User: Which surface of the PH domain-containing protein from Abyssicoccus albus does this nanobody cover?

Target: MKLNELKFDELYPTEKVGPSVVGTVEYEIEGQSEYKAAYILTNERLIMNALMKDEVYQRNIPYNAIQSGFIQEDDLFLQMGEMRVKMKDIIEGDKEQFVEYLNEQLNK

Starting nanobody: QVQLQESGGGLVQPGGSLRLSCAASGDISSINLNGWYRQSPGKQRELVATINNDGSTLHVYSVKGRFTISRENAKNAWYLQMNSLKPEDTGVYYCHAFRNPFYESWGQGTQVTVSS

Co-folded model of the target and the binder:
């Protein structure tokens, strides 16, 4: 199963898929602190697909929930409110291209 | 655990107005984004408007100029003022609270029907 793929009916009619990355997101919840996940950018939003117990959990993140994205020590960080969310061990996607595209969306 | 309750839906004629309210309770201190979504018959739930902690708003094109999201921090509430309503605005409206990708909350929805 590829986390960075979207089903046809998941996109808004005018939505275009942009860059994506696949890696490991760190967040402490119910005794688990690491999740294999994809971030998929579009011209409308960031879509996160996270693998949890063999199920894909999808979250739709409007761009005004994100203040910035950047690379630090080879890891990708997203600032969301007071929280900085880390994705490490990126195995698919171009993280520099991802951040460039994201920051273009954040500056529109 | 954030609990959300919508109110203010109903039946209205085209051109009319409604004001939706969302009341939040529970652990509300770290909500990053407050929002409204809607679901029309036969369609998936779609974003309508959001407001972040800095007061920045986003309204989708189909409602821009007609709908206004606002927030009243003292009451832990946010609102959707809906003016110039059209039949295509008919649907179930859900309030939404977003903290981060792993924590979001939804209300149960309130029906808005625009019909002559």
């Amino acid at each position: 199963m590829k986390l960075n793929e979207l089903k046809f009916d998941e996109l808004y009619p005018t939505e275009k898929v942009g860059p994506s990355v696949v890696g490991t997101v760190e967040y402490e919840i119910e005794g688990q602190s690491e999740y294999k996940a994809a971030y998929i950018l579009t011209n409308e939003r960031l879509i996160m697909n996270a693998l949890m117990k063999d199920e894909v959990y999808q979250r739709n993140i409007p761009y005004n929930a994100i203040q910035s994205g950047f690379i630090q020590e080879d890891d990708l960080f997203l600032q969301m409110g007071e929280m900085r969310v880390k994705m490490k061990d990126i195995i698919e996607g171009d993280k520099e291209q991802f951040v460039e595209y994201l920051n273009e969306q954040l500056n529109k | 655990q954030v609990q959300l309750q919508e109110s203010g839906g109903g039946l209205v004629q085209p051109g009319g107005s409604l004001r939706l309210s969302c009341a939040a309770s529970g652990d509300i201190s770290s909500i990053n984004l407050n929002g409204w979504y809607r679901q029309s018959p036969g369609k998936q739930r779609e974003l309508v408007a959001t407001i972040n902690n800095d007061g920045s708003t986003l309204h989708v094109y189909s409602v821009k100029g007609r709908f206004t999201i606002s927030r009243e921090n003292a009451k832990n509430a946010w609102y959707l003022q809906m003016n110039s309503l059209k039949p295509e605005d008919t649907g179930v409206y859900y309030c939404h609270a977003f903290r981060n990708p792993f924590y979001e909350s939804w209300g149960q929805g309130t029906q808005v029907t625009v019909s002559s």

Reply: It covers a largely hydrophobic patch of the target's strands, including Met48, Ile61, Met80 and Met83, with Tyr27 and Arg59 alongside. The binder's CDR3 lies there, while CDR1 and CDR2 meet the neighboring target residues Pro62, Asn64 and Ala65. Numbering is sequential along each chain, not by an antibody scheme. Structures and outcomes are all computed, each effect being judged from a model's rating of the interface with nothing measured in a lab.

User: What does N32Y/N100W do in the first round?

Reply: It is a poorer predicted binder than the start. In CDR1, Tyr32 trades a hydrogen bond to the target's Ala65 backbone for packing against Met80 and Met83. In CDR3, Trp100 spreads across the hydrophobic patch but loses the hydrogen bond to target Tyr27, and binder Phe98 leaves Ala65 and Met80. The added bulk may displace useful contacts.

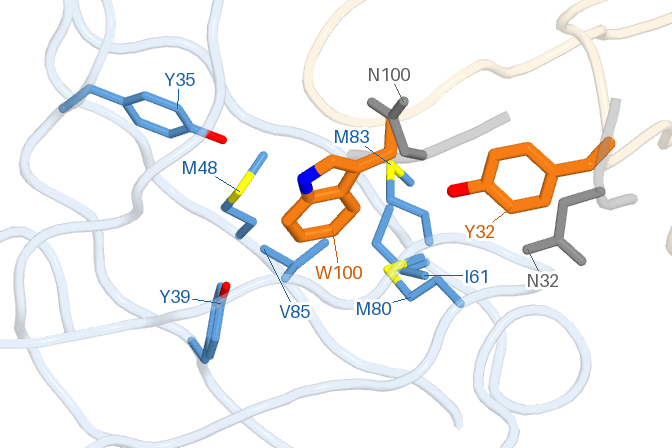
N100W and N32Y near target Met48, Ile61, Met80 and Met83, with old side chains gray, new ones orange and target residues blue. Each close-up shows one of several predicted models, with close polar atoms joined by dashes; the description keeps to bonds found in a majority of the models.

User: And R99S/N100T/F102L, all in CDR3?

Reply: Predicted affinity is far lower, and the model cannot place the binder reliably. Arg99 has no lasting target contact to lose, but Asn100 bonds to target Tyr27, and Phe102 sits against Val25, Tyr27, Tyr35 and Met48. Leucine may fill that aromatic site poorly, though the edits are not separated.

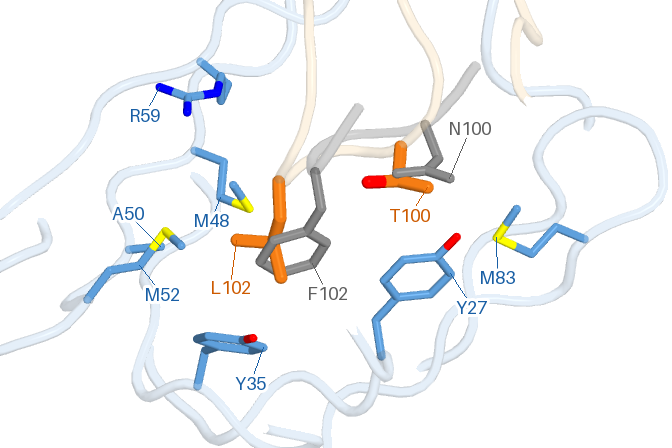
F102L and N100T with target Tyr27, Tyr35, Met48 and Met83.

User: What about I51F/P101S/F102Y?

Reply: The calculation strongly disfavors it and finds no dependable pose. Ile51 in CDR2 only grazes the target. Pro101 normally rests on target Met48, Ile61 and Met80, with its backbone bonded to Arg59. Serine would loosen the loop and, like the hydroxyl of Tyr102, bring polarity to a greasy surface.

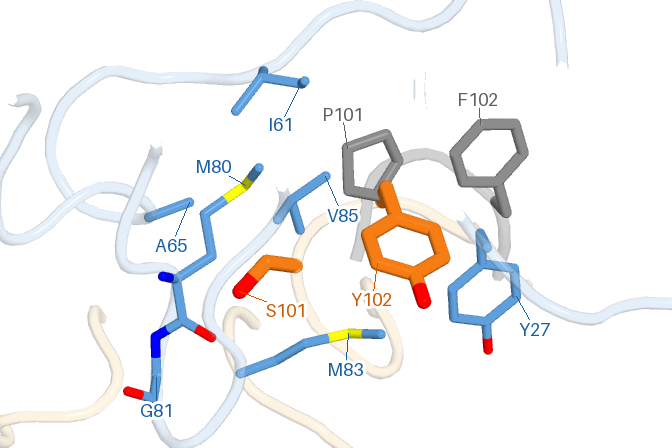
F102Y and P101S laid onto the earlier pose, near target Tyr27, Ile61 and Met80.

User: How does L33Y/L58I fare?

Reply: It is far inferior by the score, with its placement uncertain. Leu33 in CDR1 fits against target Pro62, Asn64 and Ala65, and Leu58 in CDR2 also leans on Asn64. A tyrosine ring may be too large here, although the altered branching at 58 could contribute.

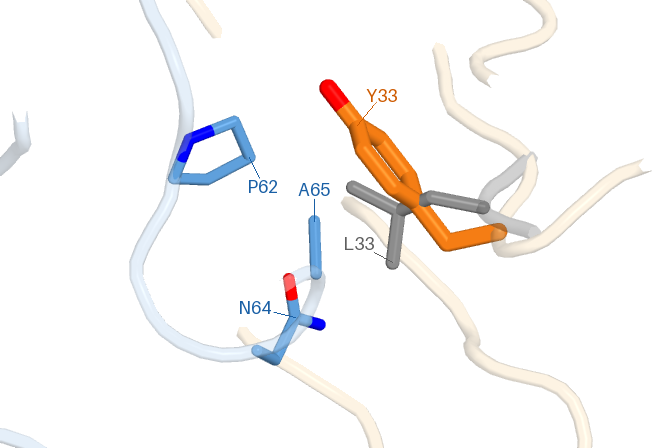
L33Y beside target Pro62, Asn64 and Ala65.

User: What happens with F98Q/P101D?

Reply: This is a much poorer predicted binder, and no trustworthy complex emerges. Phe98 and Pro101 together cover the target's Ile61 and Met80. Burying an amide and a charge there would probably cost more in lost water than the surface can repay.

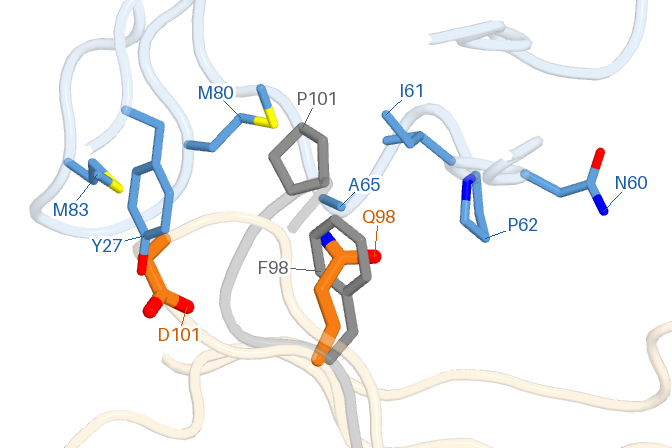
P101D and F98Q laid onto the earlier pose, near target Ile61, Ala65 and Met80.

User: And T57D/F98W/F102L?

Reply: Predicted affinity falls steeply, leaving the pose unresolved. Thr57 in CDR2 hardly reaches target Asn64, whereas both phenylalanines lie on the hydrophobic patch. Their replacements remain hydrophobic, so size and shape may matter too.

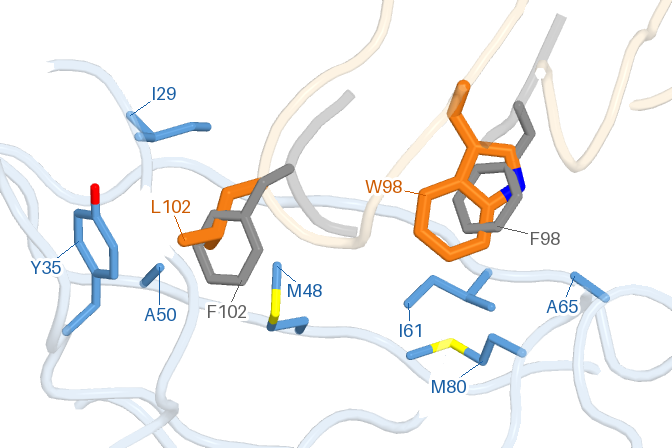
F102L and F98W with target Tyr35, Met48, Ile61 and Met80.

User: What comes of N32R/L33K in CDR1?

Reply: By the score it is far inferior, with no convincing docking. The edits replace Asn32, which bonds to the target's Ala65 backbone, and Leu33, which covers Pro62. Long, positively charged side chains plausibly suit this close fit badly.

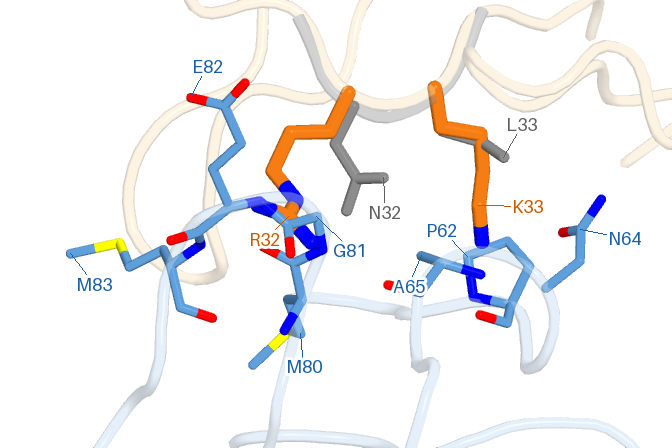
N32R and L33K laid onto the earlier pose, near target Pro62, Asn64 and Ala65.

User: Next is L33D/S56T/N100Q.

Reply: It is heavily disfavored by the calculation, which settles on no reliable arrangement. Aspartate would put a charge where Leu33 meets target Pro62 and Ala65, and glutamine lengthens the side chain that bonds to Tyr27. Ser56 in CDR2 only brushes Asn64, so it seems a less likely cause.

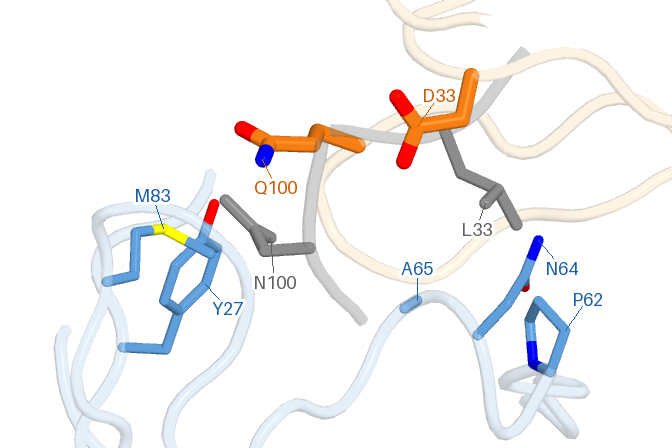
N100Q and L33D with target Tyr27, Pro62, Asn64 and Met83.

User: What does L33V/R99F give?

Reply: A better predicted binder, which becomes the running best. Val33 keeps leucine's contacts with target Pro62, Asn64 and Ala65, while Phe99, like the arginine, has no persistent target contact. Elsewhere, framework Leu47 gains target Tyr12, the Ser56 backbone bonds to Asn64, and Pro101 reaches Val85. The edited residues' own contacts do not explain the gain.

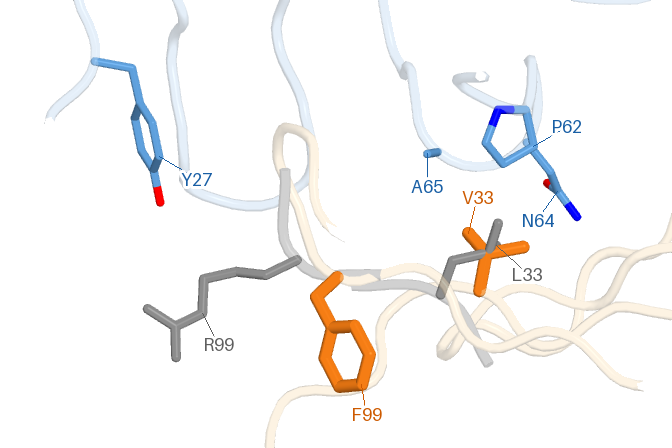
L33V and R99F with target Tyr27, Pro62, Asn64 and Ala65.

User: Building on that, how about S56D/F98Y/P101I?

Reply: Predicted affinity is lower than for the running best. Asp56 keeps the backbone bond to target Asn64 but loses serine's side-chain bond. Tyr98 lets go of Met80, and Ile101 exchanges Met83 and Val85 for Tyr39, Met48 and Ile61. Ile101 still packs, but may not hold the loop as proline's ring does.

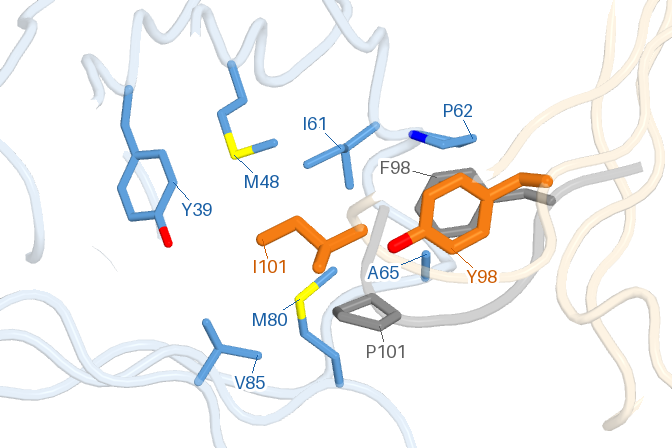
P101I and F98Y with target Tyr39, Met48, Ile61 and Met80.

User: And I51L/N100D/Y103W?

Reply: That variant is far inferior by the score. In the running best, Asn100 bonds to the target's Met80 backbone, whereas Asp100 bonds to Tyr27 and lies against Tyr27 and Met83. Trp103 in CDR3 retains little of tyrosine's packing on Tyr27, Leu51 stays marginal, and the Ser56 backbone bond to Asn64 disappears. These losses may contribute, but hardly explain so large a drop.

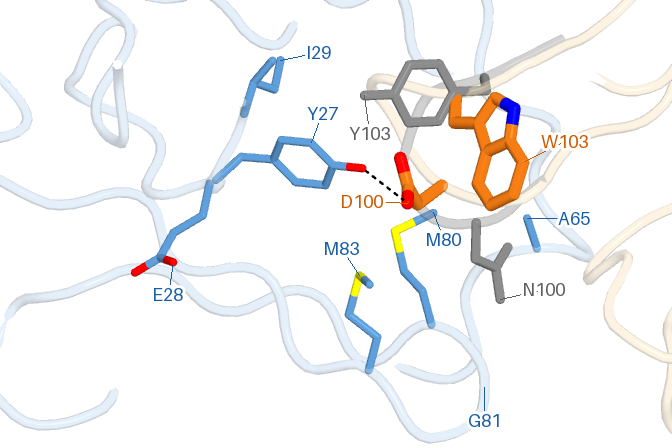
N100D and Y103W with target Tyr27, Met80 and Met83.

User: What about F98Y/N100D?

Reply: The calculation disfavors it. Asp100 again turns to target Tyr27, and Tyr98 loses Pro62. Binder Phe102 gains Ala50 and Met52, but Val33 leaves Pro62, Leu47 leaves Tyr12, and the Ser56 backbone releases Asn64. The CDR3 edits seem to shift the binder at the expense of its other contacts.

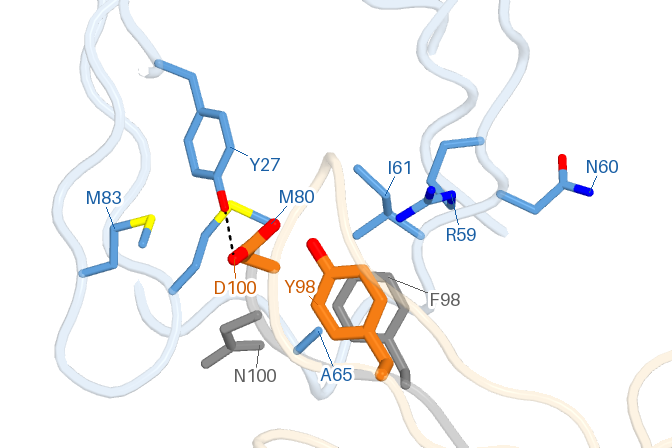
F98Y and N100D with target Tyr27, Ile61, Met80 and Met83.

User: How does N52Q/S56G/N100I compare?

Reply: It is a poorer predicted binder. In CDR2, Asn52 and Ser56 both hydrogen-bond to target Asn64, while Gln52 and Gly56 merely skim it. Ile100 rests on Met80 and Met83 without the bond to Met80's backbone. Binder Phe102 gains a backbone bond to Arg59, apparently too little to compensate.

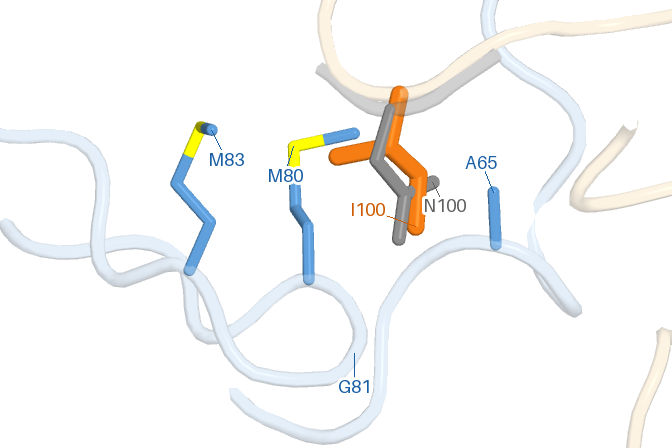
N100I beside target Ala65, Met80, Gly81 and Met83.

User: Then V33I/F98W/P101I?

Reply: Predicted affinity is much lower, and the binder's position is in doubt. Val33 and Phe98 share the target's Pro62 and Ala65, and Phe98 and Pro101 share Met80. Enlarging all three may overcrowd this stretch.

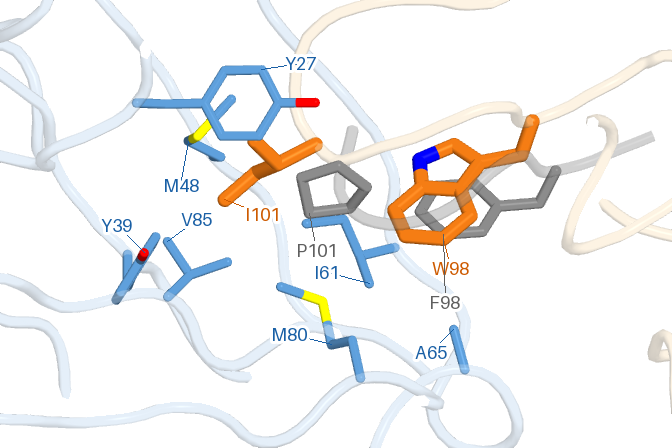
P101I and F98W with target Tyr27, Met48, Ile61 and Met80.

User: What is the effect of V33L/L58K?

Reply: It is superior by the score and takes over as the running best. The restored Leu33 touches the same target residues as valine. Where Leu58 has only slight contact with target Asn64, Lys58 lies along it and bonds to the backbone of Lys108. Binder Asn52 adds a bond to Asn64, while framework Glu46 and Leu47 lose Tyr12. Lysine's reach and hydrogen-bonding tip are a plausible source of the gain.

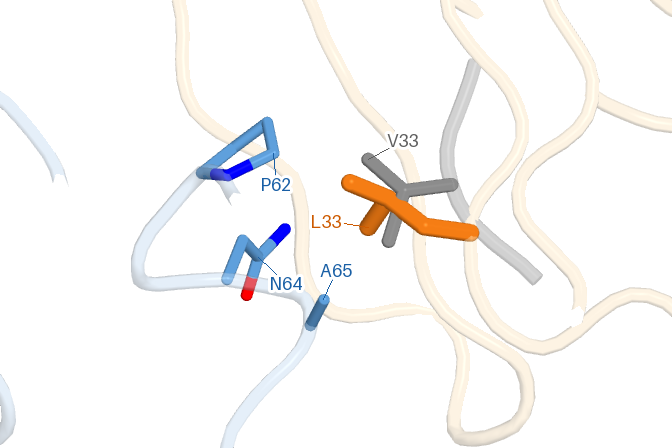
V33L beside target Pro62, Asn64 and Ala65.

User: From there, what does S56M/E104R do?

Reply: The calculation strongly disfavors it, yielding no credible pose. Glu104 in CDR3 forms a salt bridge with target Arg59, so arginine would replace attraction with repulsion. That is the likelier cause, since Ser56 bonds to Asn64 through its backbone, which methionine could also do.

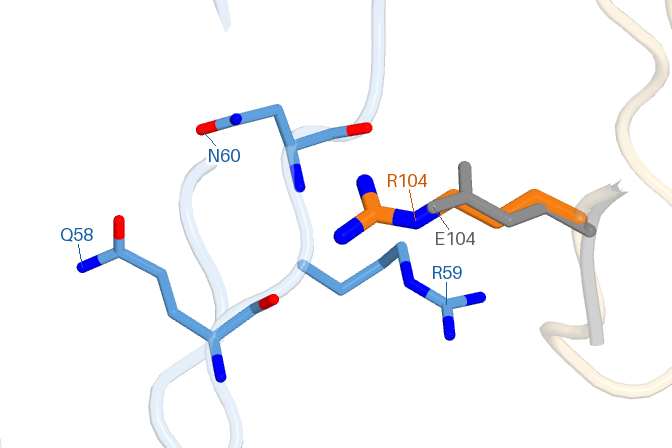
E104R laid onto the earlier pose, near target Gln58, Arg59 and Asn60.

User: And D54E/S56R/N100D?

Reply: Predicted affinity is higher, making this the running best. Arg56 keeps the backbone bond to target Asn64 and adds bonds to the backbones of Leu106 and Lys108, where a helix ends and its carbonyls should welcome a positive side chain. Asp100 retains asparagine's present contacts with Tyr27 and Met83 and gains a backbone bond to Arg59. Glu54 in CDR2 just reaches Gln67, where aspartate has no steady contact. N100D also appears in two disfavored variants, so Arg56 is the more tempting explanation, though no round isolates it.

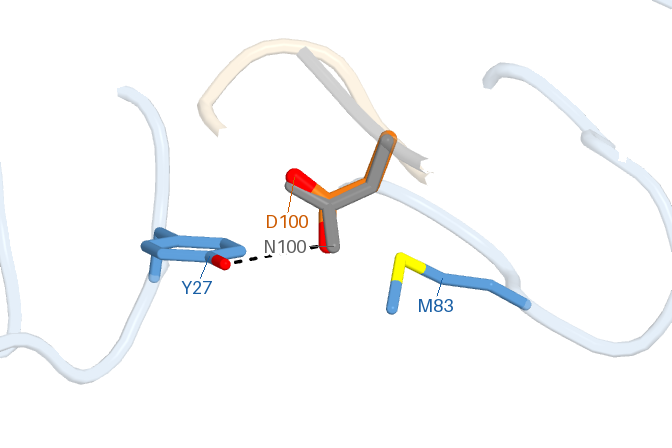
N100D beside target Tyr27 and Met83.

User: Which design is best overall?

Reply: That last one, which carries D54E/S56R/L58K/R99F/N100D. It is a far better predicted binder than the start, and its interface is modelled with confidence.

Final nanobody: QVQLQESGGGLVQPGGSLRLSCAASGDISSINLNGWYRQSPGKQRELVATINNEGRTKHVYSVKGRFTISRENAKNAWYLQMNSLKPEDTGVYYCHAFFDPFYESWGQGTQVTVSS

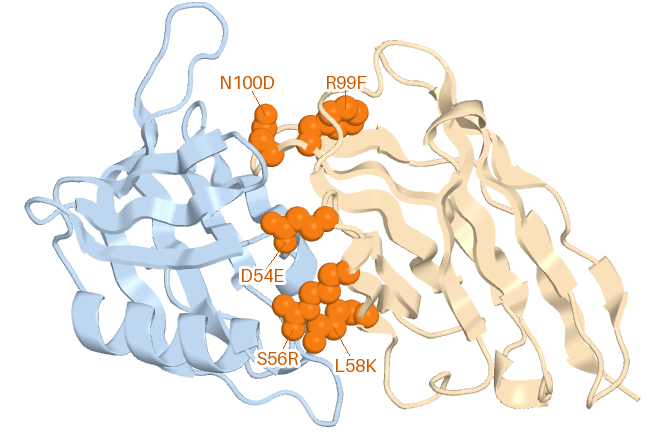
The final complex, with the target pale blue, the binder pale orange and side chains that differ from the start as orange spheres.

User: So what does this target want from a binder?

Reply: The predictions favor covering its hydrophobic patch with CDR3's Phe98, Pro101 and Phe102. Every variant altering one of these scores lower, though always with several edits at once. Binder position 100 suits a short polar residue, Asn or Asp, able to bond to target Tyr27, and Glu104 supplies the opposite charge for target Arg59.

Around target Pro62, Asn64 and Ala65, the predictions favor Leu or Val at binder position 33 and the hydrogen bonds of Thr50 and Asn52. Long basic side chains at 56 and 58 extend the interface to the target's backbone at Leu106 and Lys108. Phe99 is carried along without a clear contact role.

The calculations argue against charges or large rings at binder positions 32 and 33, polar or bulkier replacements at 98 and 101, a tryptophan at 100, a smaller or more polar side chain at 102, and a positive charge at 104.